# Shaping a nanobody against a DUF4878 protein

The target is a DUF4878 domain-containing protein from Bacillales, or possibly one domain of it. Its site combines strands and loops, with a mix of hydrophobic and polar side chains.

Target sequence: MKRLVTVLLGTIWLAGCGSSGPAVEELDRVPREVEEAIETEHSLQMIDNGTASYLVFRTYLSVKPEFETRGSTLIIDLKEAPPKSDQIKTHVYKVETDWKLDTIETRINGEPAPFAVITSI

Starting nanobody: QVQLQESGGGLVQAGGSLRLSCAASRSISSLSAMNWYRQPPGMQRELVATILNGGETDYADSVKGRFTISRDRARNTVYLQMNSLKPEDTGVYYCNAFSNYWGVTRNEFYWGQGTQVTVSS

Backbone model:
């Protein structure tokens, strides 16, 4: 039985005219306004600045994200791997939005996971 | 809250074996990882072995080939089989559980009280 998170959590409506799918990129440098909006008590947060959505995942484990587009839903599966340190690290994924994408669904190790918070900036 | 209880420590001669157990008071099926740490006398605590929810394992270089982490989900128990023990393996061994989603999307660590392992030469 598949678990889908997008029905129970917030959705991000996307509008655009392009034919390309969404681009997802892990950022080495996080924009200051995004960084300031990160709430460190949460493991999973979405920050939206009107032009992009930033998925913030904080974990002790290493992360190997997997991405799949299914219709107008982007599925981001945050696959965790053994840790390289004993520190919680912040991973920020920029999702560029377009008209084809209605919903971002997140999973942690295949299990649907709700955002603790969705922040508009 | 989850309680973690270690057992199986003791005094053993170099070259000997011990099996540590860590019993959890709740199901471990949804935890992100279970870990063994150790704290040698006068040193900082260090990661020894990890088992992820999906079964992937990893080990510190100093114990590879000698130690094996395993689990029994039905008994909510994680094990550390320690073979070919050396005096350098002496220390307090701690069970640790990590989750980034257990009812809430938040990073949580749970620690046991530790069990002493002493390897005599």
């Amino acid at each position: 039985m598949k678990r889908l998170v997008t029905v129970l959590l917030g959705t991000i409506w996307l509008a655009g005219c392009g034919s390309s799918g969404p681009a997802v990129e892990e950022l080495d440098r996080v924009p200051r306004e995004v960084e300031e909006a990160i709430e460190t008590e949460h493991s999973l947060q979405m920050i939206d600045n009107g032009t992009a959505s930033y998925l913030v995942f904080r974990t002790y484990l290493s992360v190997k994200p997997e991405f799949e587009t299914r219709g107008s839903t982007l599925i981001i599966d945050l696959k965790e791997a053994p840790p390289k340190s004993d520190q919680i690290k912040t991973h920020v994924y920029k999702v560029e939005t377009d008209w084809k994408l209605d919903t971002i669904e997140t999973r942690i190790n295949g299990e649907p996971a709700p955002f603790a918070v969705i922040t508009s900036i | 809250q989850v309680q973690l209880q270690e057992s199986g420590g003791g005094l053993v001669q170099a070259g000997g074996s011990l099996r540590l157990s860590c019993a959890a008071s709740r199901s471990i099926s949804s935890l992100s990882a279970m870990n063994w740490y150790r704290q040698p006398p006068g040193m900082q605590r260090e990661l020894v072995a990890t088992i992820l929810n999906g079964g992937e394992t990893d080990y510190a270089d100093s114990v590879k080939g000698r130690f094996t982490i395993s689990r029994d989900r039905a008994r909510n128990t994680v094990y550390l089989q320690m073979n070919s023990l050396k005096p350098e393996d002496t220390g307090v061994y701690y069970c640790n559980a990590f989750s980034n989603y257990w009812g809430v999307t938040r990073n949580e660590f749970y620690w046991g009280q530790g069990t002493q392992v002493t390897v005599s030469s």

Numbering runs sequentially along each chain, not by an antibody scheme. However plausible they look, all structures and binding effects here are computed, not measured.

## CDR3 along the target's strands and loops

What does changing the nanobody's phenylalanine 98 to tyrosine do, where its ring rests against target Thr59, Tyr60 and Leu61? The mutation is computed to be favorable, and this variant becomes the current lead. Tyr98 keeps much of that packing and hydrogen-bonds to target Thr59 and the Tyr60 backbone, so the added hydroxyl probably explains the gain.

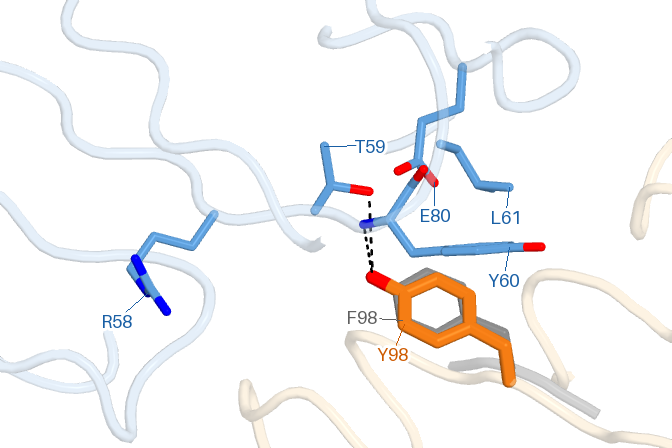
Phenylalanine 98 (gray, old) to tyrosine (orange, new), with target Thr59, Tyr60 and Leu61 in blue. These views use one predicted model apiece and draw its polar contacts as dashes; a bond that most other predictions lack is treated as absent in the text.

What about arginine 106 to valine, where the nanobody backbone hydrogen-bonds to target Ser43? This is predicted to be neutral, and the lead stays. Val106 only grazes target Glu41, His42 and Ser43, suggesting that neither side chain contributes much in this pose.

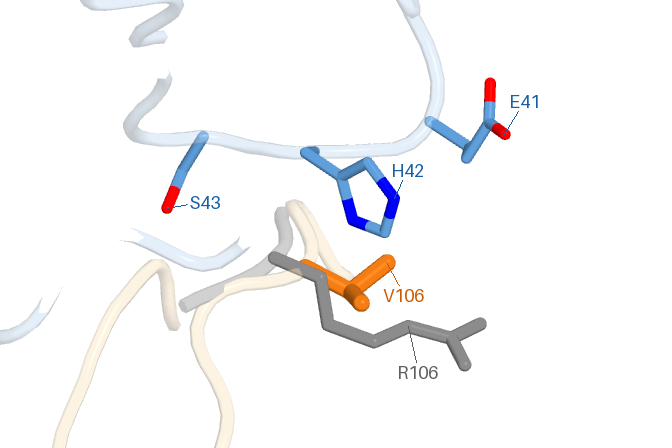
Arginine 106 to valine, beside target Glu41, His42 and Ser43.

## Around target Tyr60 and Leu61

Nanobody Ser32, in CDR1, lightly brushes target Leu61 and Glu80. How does serine 32 to valine fare? It is predicted to be strongly deleterious and is dropped. No reliable complex emerges, and serine's sparse contacts do not explain why.

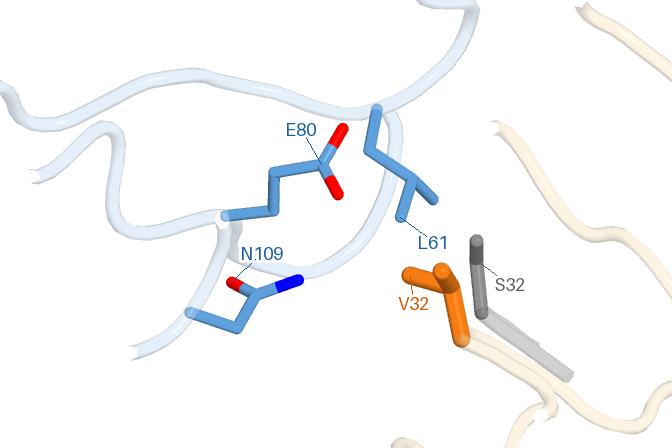
Serine 32 to valine, near target Leu61 and Glu80.

What if serine 32 to alanine comes with asparagine 100 to serine and phenylalanine 109 to tryptophan? Nanobody Asn100 hydrogen-bonds to target Ser43, Thr59 and Glu80, while its Phe109 lies against target Tyr60 and Ile88. The trio is expected to hurt badly and is discarded. Its placement is uncertain, though the shorter serine may miss asparagine's partners.

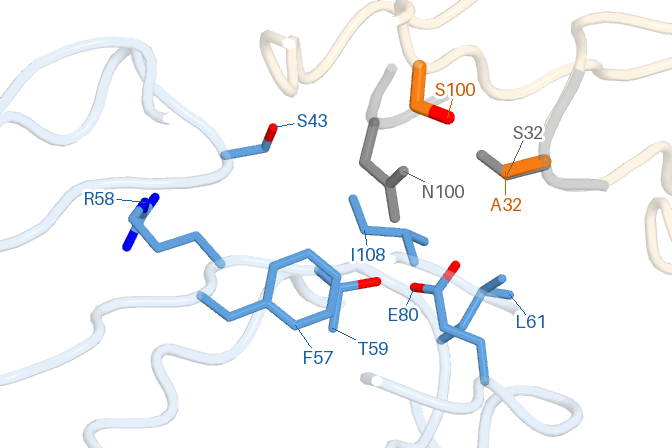
Asparagine 100 to serine and serine 32 to alanine, overlaid on the earlier pose near target Thr59, Leu61 and Glu80.

How about valine 104 to glycine, asparagine 107 to alanine and phenylalanine 109 to glutamine? The valine has no steady partner, the asparagine bonds to the target's Arg58 backbone, and the phenylalanine covers target Tyr60 and Ile88. This variant is predicted to bind more tightly and takes the lead.

The pose shifts: nanobody Ala107 and Gln109 meet target Tyr60, and nanobody Gln109 and Tyr37 hydrogen-bond to the target's Asp86 backbone. These gains may outweigh the lost hydrogen bonds, including those of nanobody Tyr98.

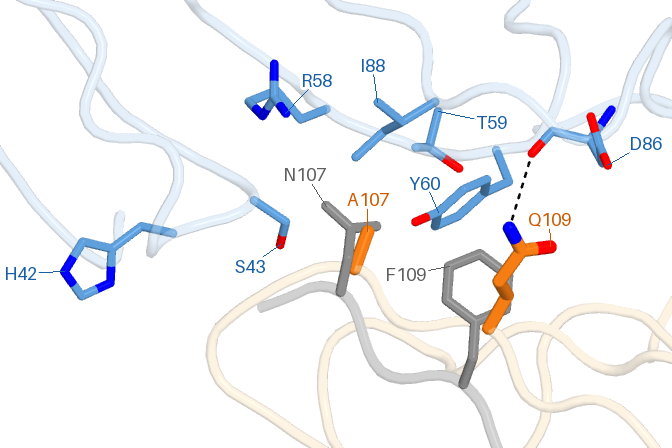
Asparagine 107 to alanine and phenylalanine 109 to glutamine, with target Tyr60, Asp86 and Ile88.

## The target loop from Glu41 to Ser43

Nanobody Thr105 pairs backbone to backbone with target Ser43. What follows from threonine 105 to arginine? The mutation is computed to be unfavorable and is not kept. A hydrogen bond to Ser43 remains, but the backbone pairing goes, as do nanobody Trp102's contacts with target Ile108 and Pro112. CDR3 may be seated less well.

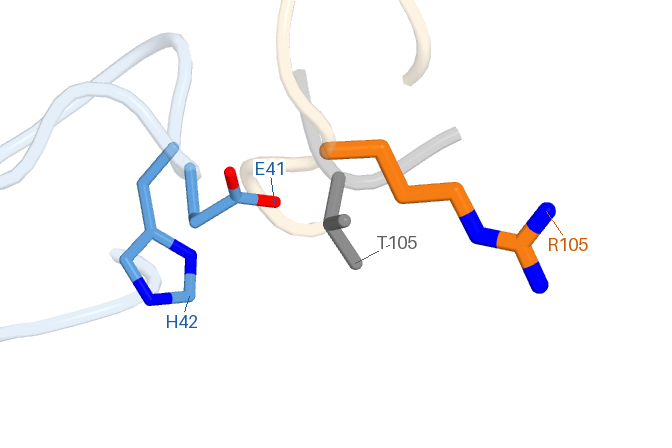
Threonine 105 to arginine, beside target Glu41 and His42.

And if threonine 105 to arginine joins serine 32 to leucine and arginine 106 to valine? In the current lead, Arg106 forms a salt bridge with target Glu41. Together the mutations are predicted to be beneficial, and all carry forward.

Nanobody Leu32 reaches target Leu61, while the new arginine makes little contact. The valine pairs with the target's Glu41 backbone and nestles against its His42, Arg58 and Ile88. Nanobody Tyr101 also gains a hydrogen bond to target Thr59. Better packing is a plausible cause, though no single mutation can claim it.

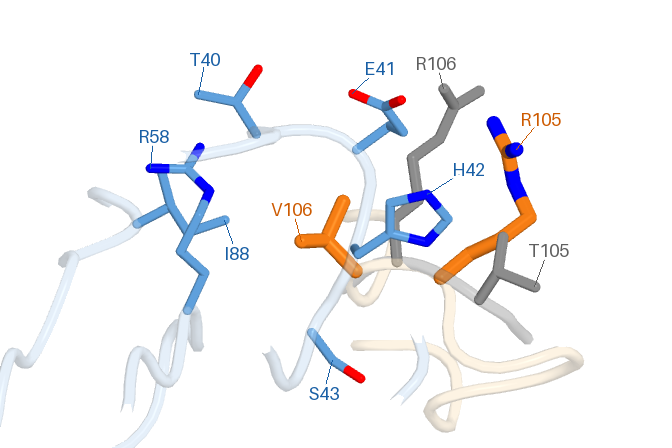
Arginine 106 to valine and threonine 105 to arginine, with target Glu41, His42, Arg58 and Ile88.

## Target Leu61, Glu80 and the nearby prolines

What comes of leucine 32 to glycine, leucine 52 to phenylalanine and glycine 104 to alanine? Both leucines touch target Leu61, the second also meets its Ala81 and Pro82, and the glycine pairs with its Ser43. The variant is predicted to bind far more weakly and is set aside. Without a dependable pose, lost packing and crowding are only guesses.

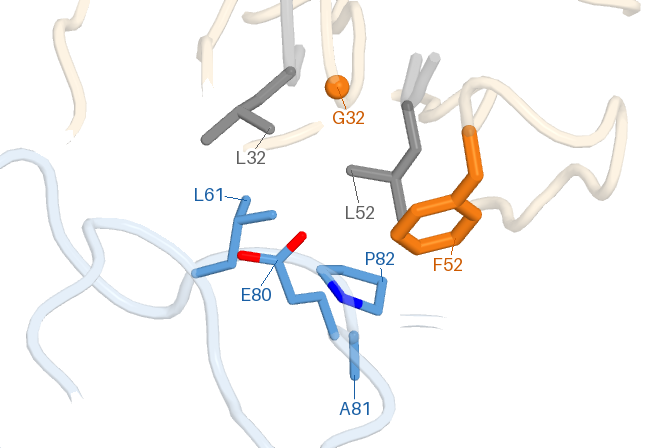
Leucine 52 to phenylalanine and leucine 32 to glycine, near target Leu61, Ala81 and Pro82.

Nanobody Tyr101 lies against target Phe57 and Ile108 and hydrogen-bonds to target Thr59 and Glu80. What happens with tyrosine 101 to leucine, plus leucine 52 to methionine and glycine 104 to asparagine? The set is computed to be highly unfavorable, so the lead stands. The methionine and asparagine still engage the target, but Leu101 has no steady contact, making the missing tyrosine a likely contributor.

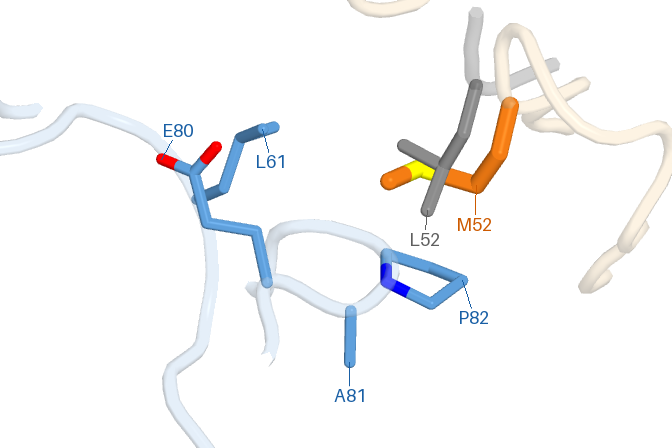
Leucine 52 to methionine, beside target Glu80, Ala81 and Pro82.

How do leucine 32 to aspartate, tyrosine 101 to phenylalanine and glutamine 109 to lysine fare? The original residues contact target Leu61, Glu80 and Asp86, respectively. These mutations are expected to hurt greatly and are left behind. The complex cannot be modelled with confidence, but putting a charge beside Leu61 and removing the tyrosine's hydroxyl could both be costly.

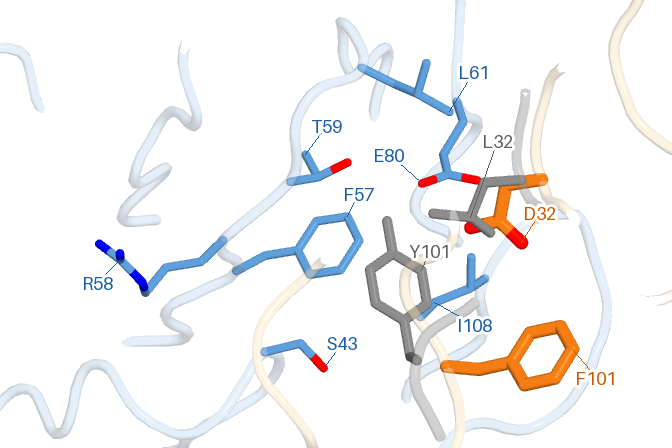
Tyrosine 101 to phenylalanine and leucine 32 to aspartate, with target Thr59, Leu61 and Glu80.

What about leucine 32 to arginine, glycine 104 to glutamine and glutamate 108 to aspartate? The first two sit at target Leu61 and Ser43, while the glutamate skims target Tyr60. The combination is predicted to be strongly deleterious and is rejected. Nanobody Arg32 trades hydrophobic packing for a salt bridge with target Glu80, perhaps a poor exchange. The glutamine keeps the backbone pairing, and the aspartate stays peripheral.

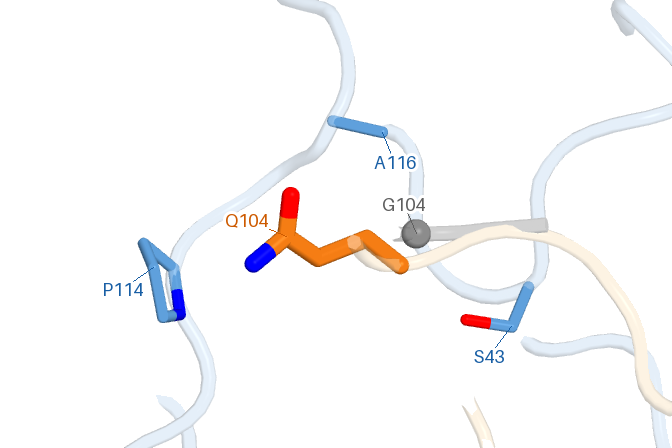
Glycine 104 to glutamine, with target Ser43, Pro114 and Ala116.

What is the effect of leucine 32 to isoleucine, asparagine 35 to isoleucine and leucine 52 to isoleucine? The leucines share target Leu61, and the asparagine scarcely reaches target Pro83. The mutations are expected to help, and this variant becomes the current lead. Nanobody Ile32 retains target Leu61, Ile52 keeps only target Ala81 and Pro82, and Ile35 settles against target Pro83. That added nonpolar contact may contribute, though it is not tested alone.

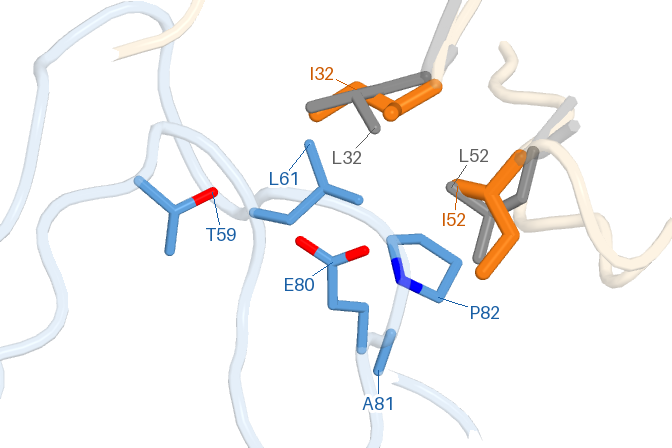
Leucines 52 and 32 to isoleucine, near target Leu61, Ala81 and Pro82.

## CDR1 and the middle of CDR3

Nanobody Val106 sits against target Glu41, His42 and Ile88. What if valine 106 to leucine accompanies two reversions, isoleucine 35 to asparagine and isoleucine 52 to leucine? This variant is predicted to bind more weakly and is not adopted. Its Leu106 preserves the backbone pairing, but its Asn35 largely lets go of target Pro83, again hinting that packing there matters.

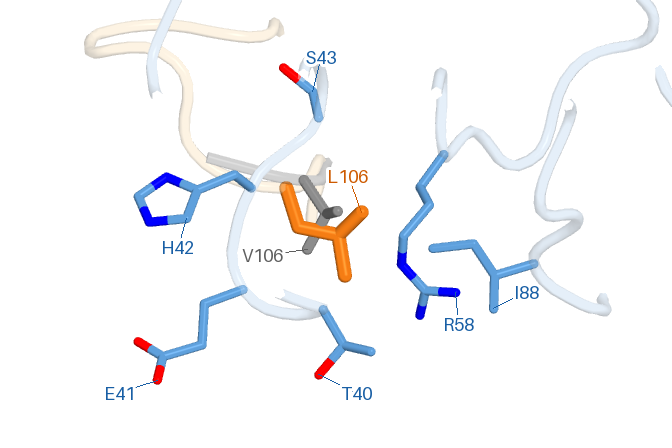
Valine 106 to leucine, among target Glu41, His42, Arg58 and Ile88.

How about alanine 33 to lysine, glycine 104 to alanine and arginine 105 to glycine? Of the originals, only the glycine is firmly engaged, at target Ser43. The result is computed to be very unfavorable, leaving the lead unchanged. The nanobody docks differently, with its Lys33 bonding to target Ile118 and Ser120 and its Gly105 to target Thr106. The mutations may fit the previous arrangement poorly.

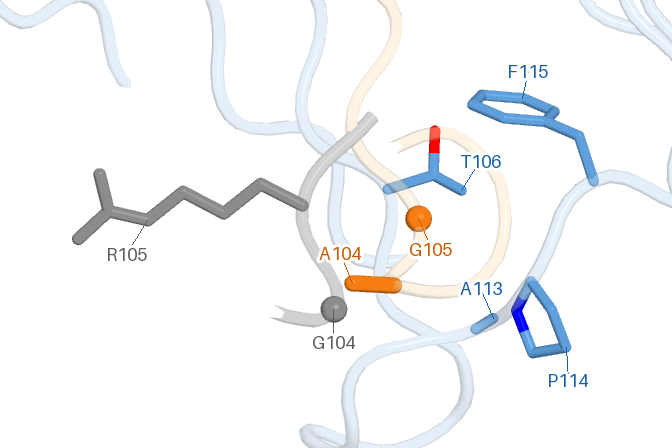
Arginine 105 to glycine and glycine 104 to alanine near target Thr106, Ala113 and Pro114, with the earlier nanobody overlaid on the new pose.

What do alanine 33 to aspartate, arginine 105 to glutamine and valine 106 to isoleucine bring? The alanine and arginine make only glancing contacts, while the valine lies along the target's Glu41 loop. They are expected to hurt severely and are not retained. No trustworthy pose results, so the cause remains open.

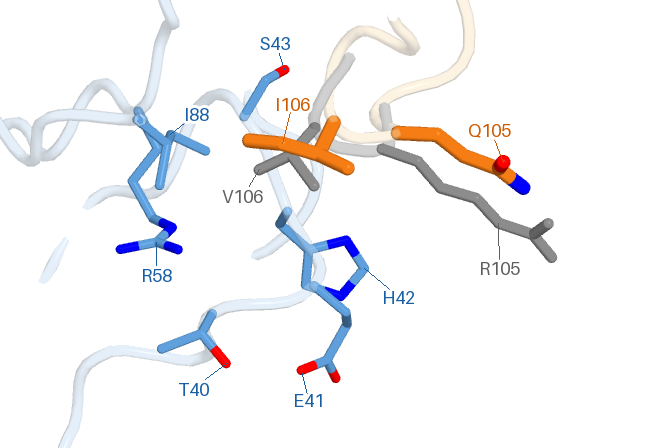
Valine 106 to isoleucine and arginine 105 to glutamine, beside target Glu41, His42 and Ile88.

## The interface as a whole

The best design is the variant with isoleucines at 32, 35 and 52, which also inherits Tyr98, Gly104, Arg105, Val106, Ala107 and Gln109. It is predicted to bind far more tightly than the starting nanobody, with a confidently modelled interface.

Final sequence: QVQLQESGGGLVQAGGSLRLSCAASRSISSLIAMIWYRQPPGMQRELVATIINGGETDYADSVKGRFTISRDRARNTVYLQMNSLKPEDTGVYYCNAYSNYWGGRVAEQYWGQGTQVTVSS

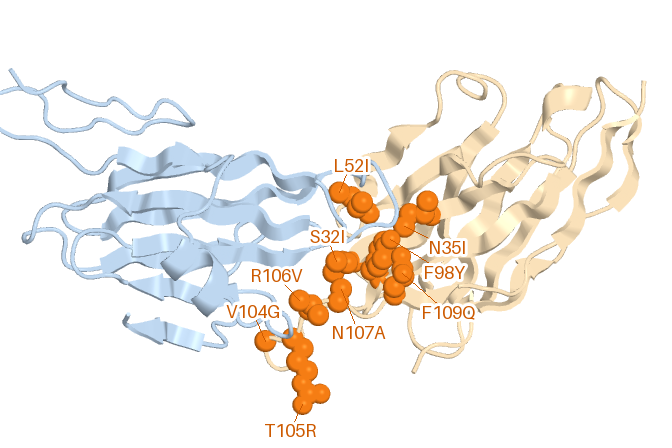
The final complex, with the target pale blue, the nanobody pale orange and side chains that differ from the start as orange spheres.

The predictions favor aliphatic side chains at nanobody positions 32, 35 and 52, covering target Leu61, Ala81, Pro82 and Pro83. In CDR3, they favor Tyr101 bridging target Thr59 and Glu80, with Gly104 and a compact Val106 making backbone bonds to target Ser43 and Glu41. Nanobody Tyr98, Ala107 and Gln109 surround target Tyr60, while framework Tyr37, Arg45 and Trp111 help hold target Asp86.

They disfavor variants that put charge at nanobody position 32 or 33, enlarge Gly104 or replace Tyr101, although that evidence comes from combined mutations. Context matters too: valine at 32 is predicted to be strongly deleterious in an early lead despite being aliphatic, and arginine at 105 is expected to hurt alone yet survives in the best design.